Side-chain swaps in a minibinder against a NifU domain protein

The surface this binder covered, on a nitrogen-fixing NifU domain protein from Ectothiorhodospiraceae, ran from an N-terminal helix with both charged and hydrophobic side chains to cysteine-bearing loops and an arginine-rich stretch.

Target sequence: MDDLYRDIILDHYRHPRRFGPVEHFPLRGEARNALCGDELQLGLALSGDRVSAMGFHGRGCAVCMAAASLCCERLPGTSAARLALWPAQLDAALKRNDDGLLPAPLEPLTLLRAYPARHRCVLLMAEALAEALAGRVHPDALAQ

Starting 67-residue minibinder: MSLEEKLRNNPEARKIFDKHVVKGPDEFTPEVRREIVDEVAKIDSKLAFILMLVFDDALEYLRRARQ

The predicted pose of the binder on its target:
């Protein structure tokens, strides 16, 4: 099990998915980690209430890039409401070792519980995602 | 404990790292780091993963030391 998750994370670092400019996405978020020098930009598109596509760009540590690649590949199809919850769920799952708090597609990230120094790198993608979702302008709010 | 400290105390991991290190400390670019990990992954994926983490720890350490 740990060997499988290790190989998945390593493969996402070696062969990043959905990597490229994100300016064309309607929702965007950014996050930085001054300790590692990481800078992550995340793009997000919705179709109705579901994620239709994700992409990321940036520079940083290998764990940050691998986590972003995994998430951008595996989170499309998730409802926006469920996606909004997972940054807090990821943080809790890394700190408390509670497998029930991670969405099933992201199970490989549980391997990183054993590497506390890398938790900030994993959470950088979650911070960028939270910013992208918070930047969504609700149509009813504009009409009010 | 940082993974950089584990590499310092792990001669086998250090030996593999030394085979792939480019000359010059300023040549430790993101591209070189990915190339080293990729080459090691072809022969030992577990060690390649360790090196990936060790390189991340080293970047954080060097940024702290620049203060």
């Amino acid at each position: 099990m740990d060997d499988l998750y290790r190989d998945i994370i390593l493969d996402h670092y070696r062969h990043p998915r959905r990597f490229g400019p994100v300016e064309h996405f309607p929702l965007r978020g950014e996050a930085r980690n001054a300790l590692c020098g990481d800078e992550l930009q995340l793009g997000l598109a919705l179709s109705g209430d579901r994620v239709s596509a994700m992409g990321f760009h940036g520079r940083g540590c290998a764990v940050c890039m691998a986590a972003a690649s995994l998430c951008c590949e595996r989170l499309p199809g998730t409802s926006a409401a469920r996606l909004a919850l997972w940054p807090a769920q990821l943080d809790a799952a890394l700190k408390r070792n509670d497998d029930g708090l991670l969405p099933a597609p992201l199970e490989p990230l549980t391997l990183l519980r054993a590497y506390p120094a890398r938790h900030r790198c994993v959470l950088l993608m979650a911070e960028a995602l939270a910013e992208a979702l918070a930047g969504r302008v609700h149509p009813d709010a504009l009409a009010q | 404990m940082s993974l950089e400290e584990k590499l310092r105390n792990n001669p086998e991991a250090r030996k593999i790292f030394d085979k792939h290190v480019v000359k010059g400390p300023d040549e430790f670019t993101p591209e070189v780091r990915r190339e080293i990990v990729d080459e090691v992954a072809k022969i030992d994926s577990k060690l390649a993963f360790i090196l990936m983490l060790v390189f991340d720890d080293a970047l954080e350490y060097l940024r702290r030391a620049r203060q």

All structures and binding effects here were computed rather than measured, so they may be mistaken.

At the start, binder helix 3 lay against target Y13 and R14. Helix 4 presented hydrophobic side chains to target I9, L10, L111 and Y115, and acidic ones to the region around target A62 and R118. Each variant was made from the running best and compared with it.

1. R33→Q/F55→Q was predicted to be harmless. Binder position 33 only grazed target Y13 with either side chain, and position 55 had no lasting contact before or after. Both sat outside the main interface, which probably explains the tolerance. The starting design remained the running best.

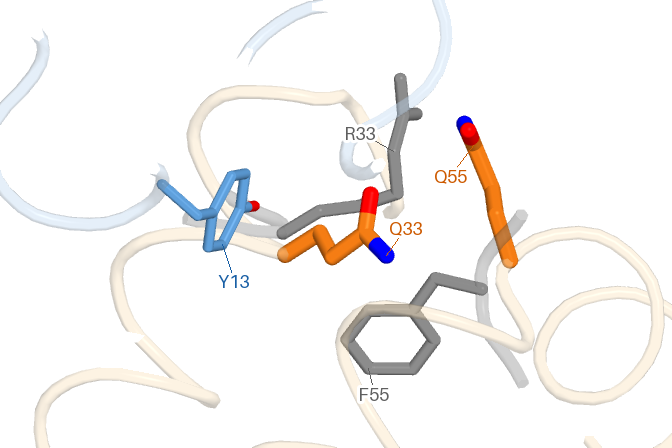
R33→Q/F55→Q with target Y13, showing old side chains in gray, new ones in orange and target residues in blue. These views use one predicted model apiece and draw its polar contacts as dashes; the description keeps to bonds found in a majority of the models.

2. R33→Q/K46→E was predicted to be neutral and was not kept. Binder position 46 rested against target R6 as either lysine or glutamate. An acid beside an arginine might look attractive, but no salt bridge appeared.

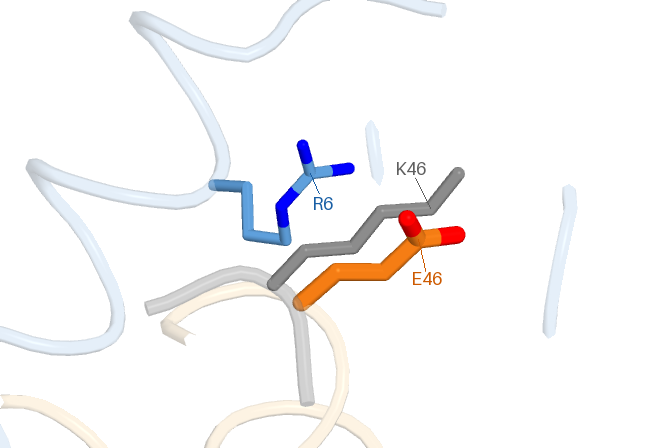
K46→E beside target R6.

3. S45→K/K46→E was predicted to be helpful, and both swaps entered the running best. Early in binder helix 4, S45 had hydrogen-bonded to target D7, whereas K45 lay against target L10. Binder M52 also reached that leucine, while E46 only brushed target R6 and binder D56 lost contact with target C61 and A62. Lysine's long hydrocarbon stem may have helped cover the leucine, but neither swap was tested alone.

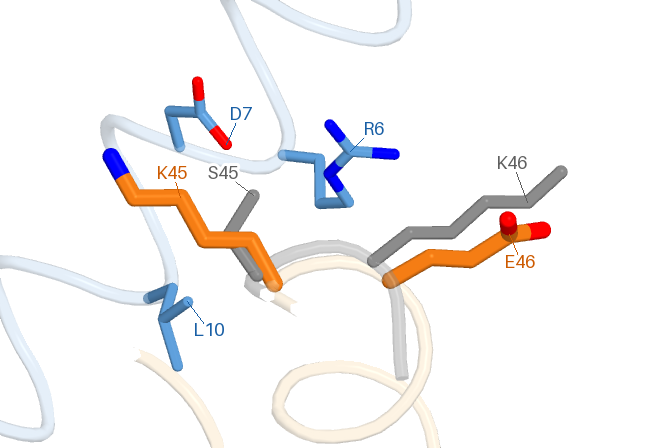
S45→K/K46→E with target R6, D7 and L10.

4. E35→A/A41→V was predicted to be harmful and was dropped. In binder helix 3, position 35 made no stable contact either way. A41 had sat against target R14, while the bulkier valine only skimmed target L10 and R14. Binder V37 gained contact with that arginine, and binder K45 left the leucine. These small rearrangements did not clearly explain the loss.

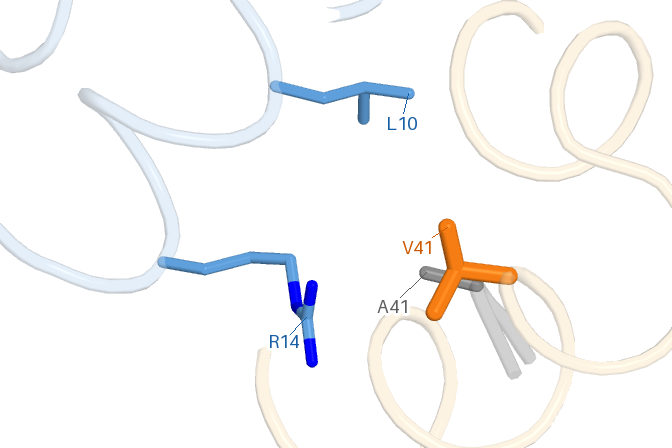
A41→V near target L10 and R14.

5. R34→Q/E46→R also came out as harmful in the prediction. Binder Q34 preserved the arginine's hydrogen bonds to target Y13, but traded packing against target R14 for a hydrogen bond to its backbone. Binder R46 hardly met target R6. Lost packing or added positive charge near that arginine could have mattered.

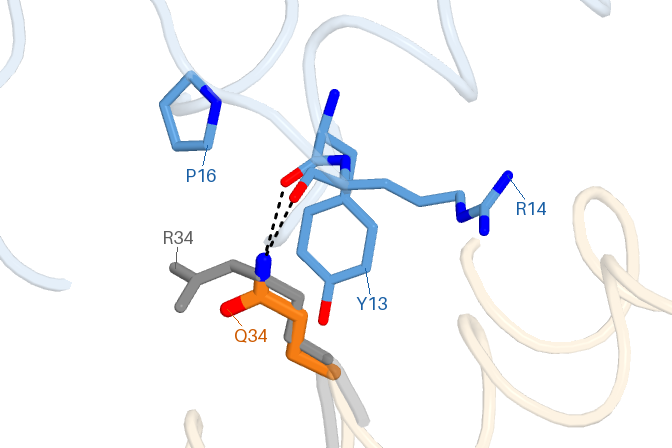
R34→Q with target Y13, R14 and P16.

6. R34→M/D38→Q/K45→R was predicted to be very harmful. Binder M34 still lay against target Y13 and R14, but its side chain could not hydrogen-bond to the tyrosine's backbone. Binder Q38 replaced a salt bridge to target R14 with a neutral hydrogen bond and packing. Binder R45 left target L10 for a salt bridge with target D7, which apparently did not make up for the polar contacts weakened on helix 3.

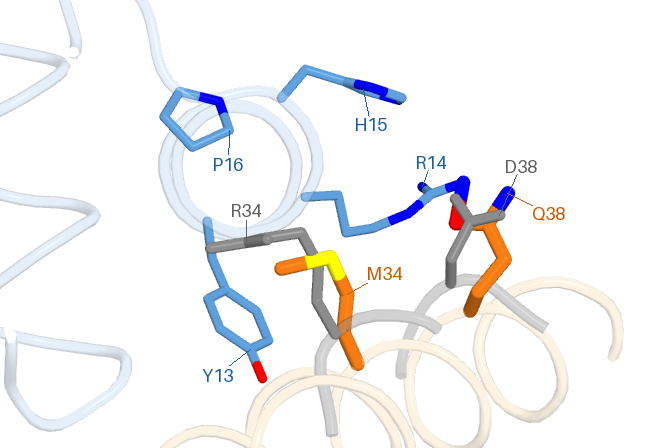
R34→M/D38→Q with target Y13, R14, H15 and P16.

7. For D38→E/K45→A/F49→L, the predicted effect was severely harmful. The binder could not be placed reliably, so there were no new contacts to interpret. The swaps had altered the binder's partners for target R14 and L10, along with the ring lying among target R6, I9, L111 and Y115. Any of them could have contributed.

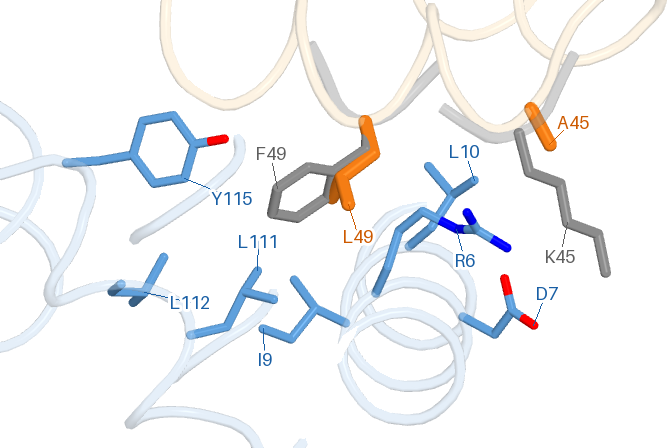
K45→A/F49→L with target R6, D7, I9, L10, L111 and Y115.

8. H20→L/A41→V/D44→N was predicted to be helpful, and all three swaps were carried forward. Binder positions 20, in helix 2, and 44, in a loop, had no persistent target contact before or after. V41 again only skimmed target L10 and R14. Elsewhere, binder M1 gained a backbone hydrogen bond with target A114 and contact with Y115, binder V37 reached target R14, and binder K45 and M52 left target L10. The benefit may have been indirect. Since A41→V also appeared in variant 4, valine alone could not be credited.

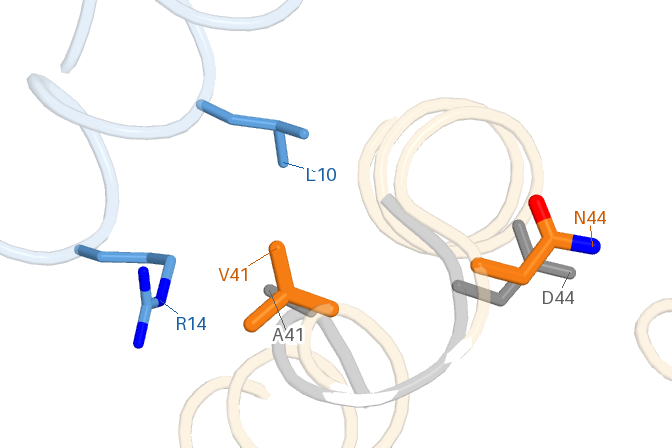
A41→V/D44→N with target L10 and R14.

9. D56→K/D57→N was predicted to be strongly harmful. In the running best, binder D56 nestled against target C61, A62 and R118 and hydrogen-bonded to the backbone of A62 and V63, while binder D57 paired with target R118. Neither replacement held a contact, and binder E60 lost its salt bridge to the same arginine. Carboxylates suit backbone NH groups and arginines, so removing them from this part of helix 4 was a plausible cause.

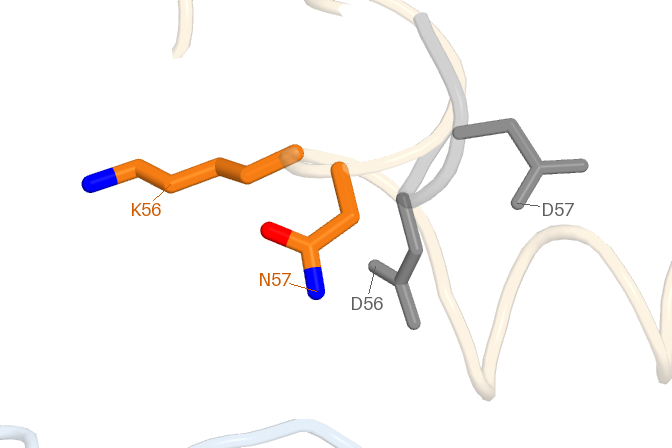
D56→K/D57→N, with the old binder laid onto the new pose and no target residue close enough to draw.

10. The prediction for R33→M/E46→Y/D56→G was very harmful too. Binder M33 stayed at the fringe of target Y13, and Y46 made fuller contact with target R6. Binder G56, lacking a side chain, lost all of the aspartate's interactions. Binder K45 also lost the salt bridge to target D7 that it made in the running best. The missing aspartate was a likely contributor, even without a charge reversal.

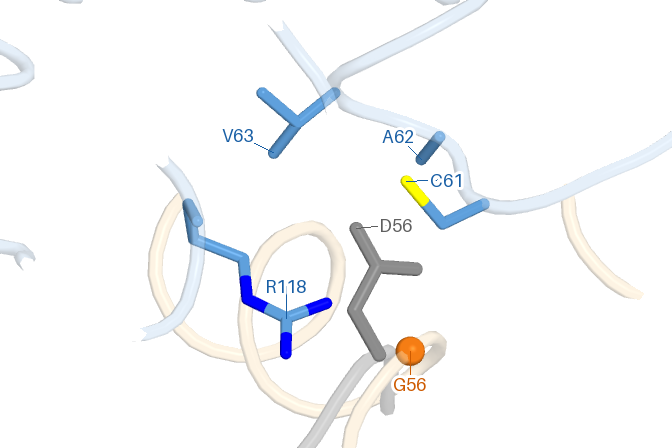
D56→G with target C61, A62, V63 and R118.

11. R33→K/V37→T/D56→L was predicted to be highly harmful. Binder K33 still grazed target Y13, and T37 kept valine's contacts with target Y13 and R14. Binder L56 found no stable partner, and E60 lost its salt bridge to target R118. Leucine resembles aspartate in shape but its side chain cannot accept hydrogen bonds, which suggested that this site needed polar chemistry.

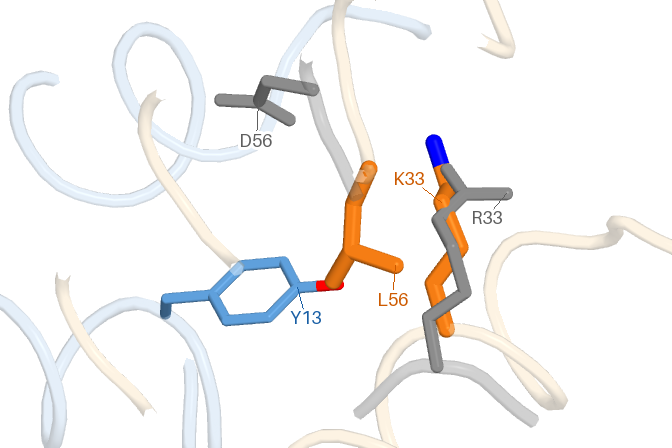
R33→K/D56→L with target Y13, the old binder laid onto the new pose.

12. R34→K/K45→R/D56→E was predicted to be very harmful, although every charge was conserved. Binder K34 retained its contacts with target Y13 and R14. Binder R45 kept the salt bridge to target D7 but came near the like-charged target R14. Binder E56 still touched target C61 and R118, yet lost the backbone hydrogen bonds to A62 and V63. An extra methylene may have pushed the carboxylate out of position.

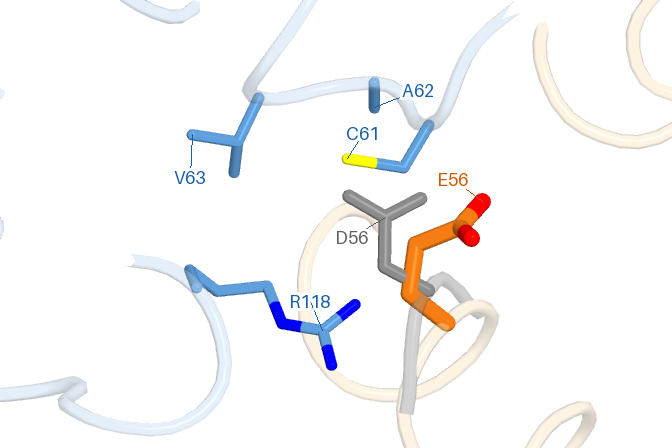
D56→E with target C61, A62, V63 and R118.

13. A large harmful effect was predicted for F49→M/E60→V. On binder helix 4, M49 kept contact with target R6, I9 and L10 but not with L111 and Y115, which the phenyl ring had also reached. Binder V60 stayed against target C36 but gave up the salt bridges to target R118 and R120. Either the reduced packing or the lost charge could have been responsible.

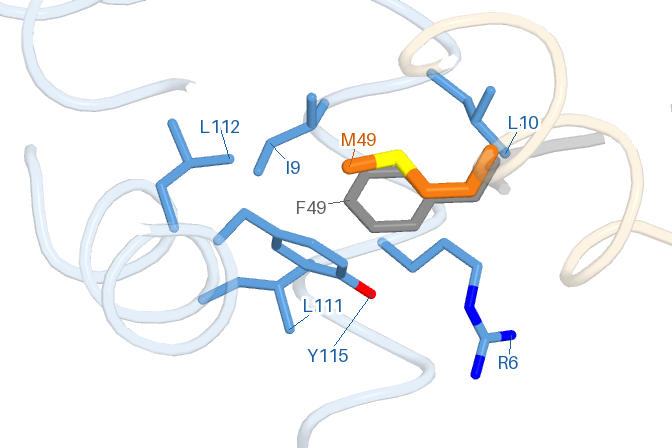
F49→M among target R6, I9, L10, L111, L112 and Y115.

14. F49→V/D57→E/R63→K was likewise predicted to be strongly harmful. The small binder V49 reached only target R6 and L10. Binder E57 preserved the salt bridge to target R118, but K63 lost the arginine's hydrogen bond to the target L35 backbone and its contact with C36. Poorer filling of the hydrophobic patch and release of that loop were both reasonable explanations.

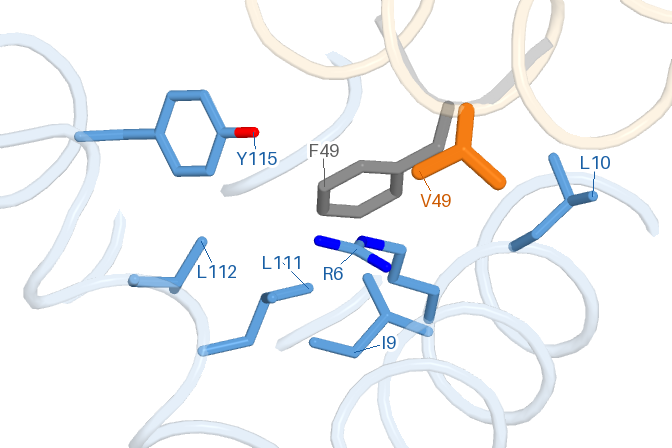
F49→V among target R6, I9, L10, L111, L112 and Y115.

15. R33→S/E46→Q was predicted to be very harmful. Binder S33 remained marginal to target Y13, and Q46 settled against target R6, so the local contacts did not explain the drop. Farther off, binder K45 lost its salt bridge to target D7, and binder M1 detached from target A114 and Y115, as it had in variants 9, 10, 11 and 14.

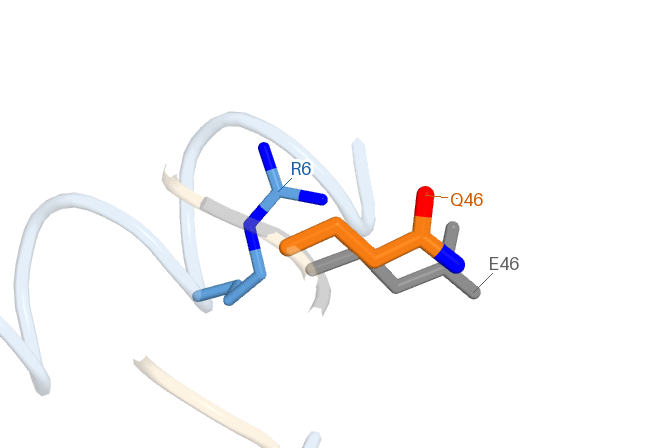
E46→Q beside target R6.

16. F49→G/E60→W was predicted to be severely harmful. Without the ring, binder G49 scarcely met target R6 and L10, and W60 held none of glutamate's contacts with target C36, R118 and R120. The binder shifted on the surface, with its A48 leaving target L10 and its L53 leaving target R118. Removing a hydrophobic anchor and a charged one together probably unseated helix 4.

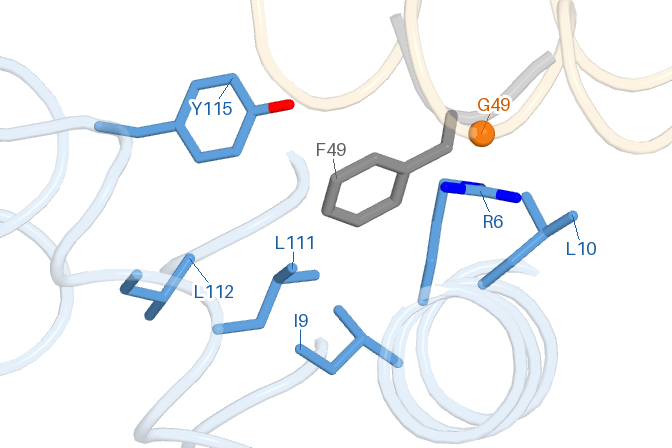
F49→G with target R6, I9, L10, L111, L112 and Y115.

The best design overall was variant 8, which carried H20→L/A41→V/D44→N/S45→K/K46→E. It was predicted to be far better than the start, with a confidently modelled interface.

Final sequence: MSLEEKLRNNPEARKIFDKLVVKGPDEFTPEVRREIVDEVVKINKELAFILMLVFDDALEYLRRARQ

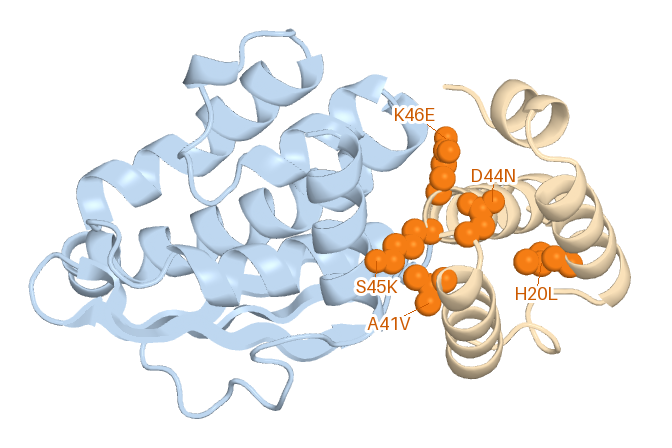
The whole final complex, with the target in pale blue, the binder in pale orange and side chains that differ from the start as orange spheres.

Against this target, the predictions favored an aromatic ring at binder position 49, spanning target I9 and L10 on one side and L111 and Y115 on the other, with hydrophobic binder A48, M52 and L53 nearby. They also favored aspartate at binder position 56, facing the backbone of target A62 and V63, and acids at 57 and 60 for the patch formed by target R118 and R120. Around this core, the preferred design placed binder R34 and V37 on target Y13 and R14, binder D38 opposite target R14, binder K45 near target D7, and binder R63 against the target's L35 and C36 loop.

The changes to avoid were replacing F49 with a nonaromatic residue, replacing D56 even with glutamate, and stripping away the acids that faced target arginines. Those swaps always came with others, so their individual costs remain inferences. The predicted gains came from changes at or beyond the rim of the interface that left the core side chains in place, although rim swaps could be costly too.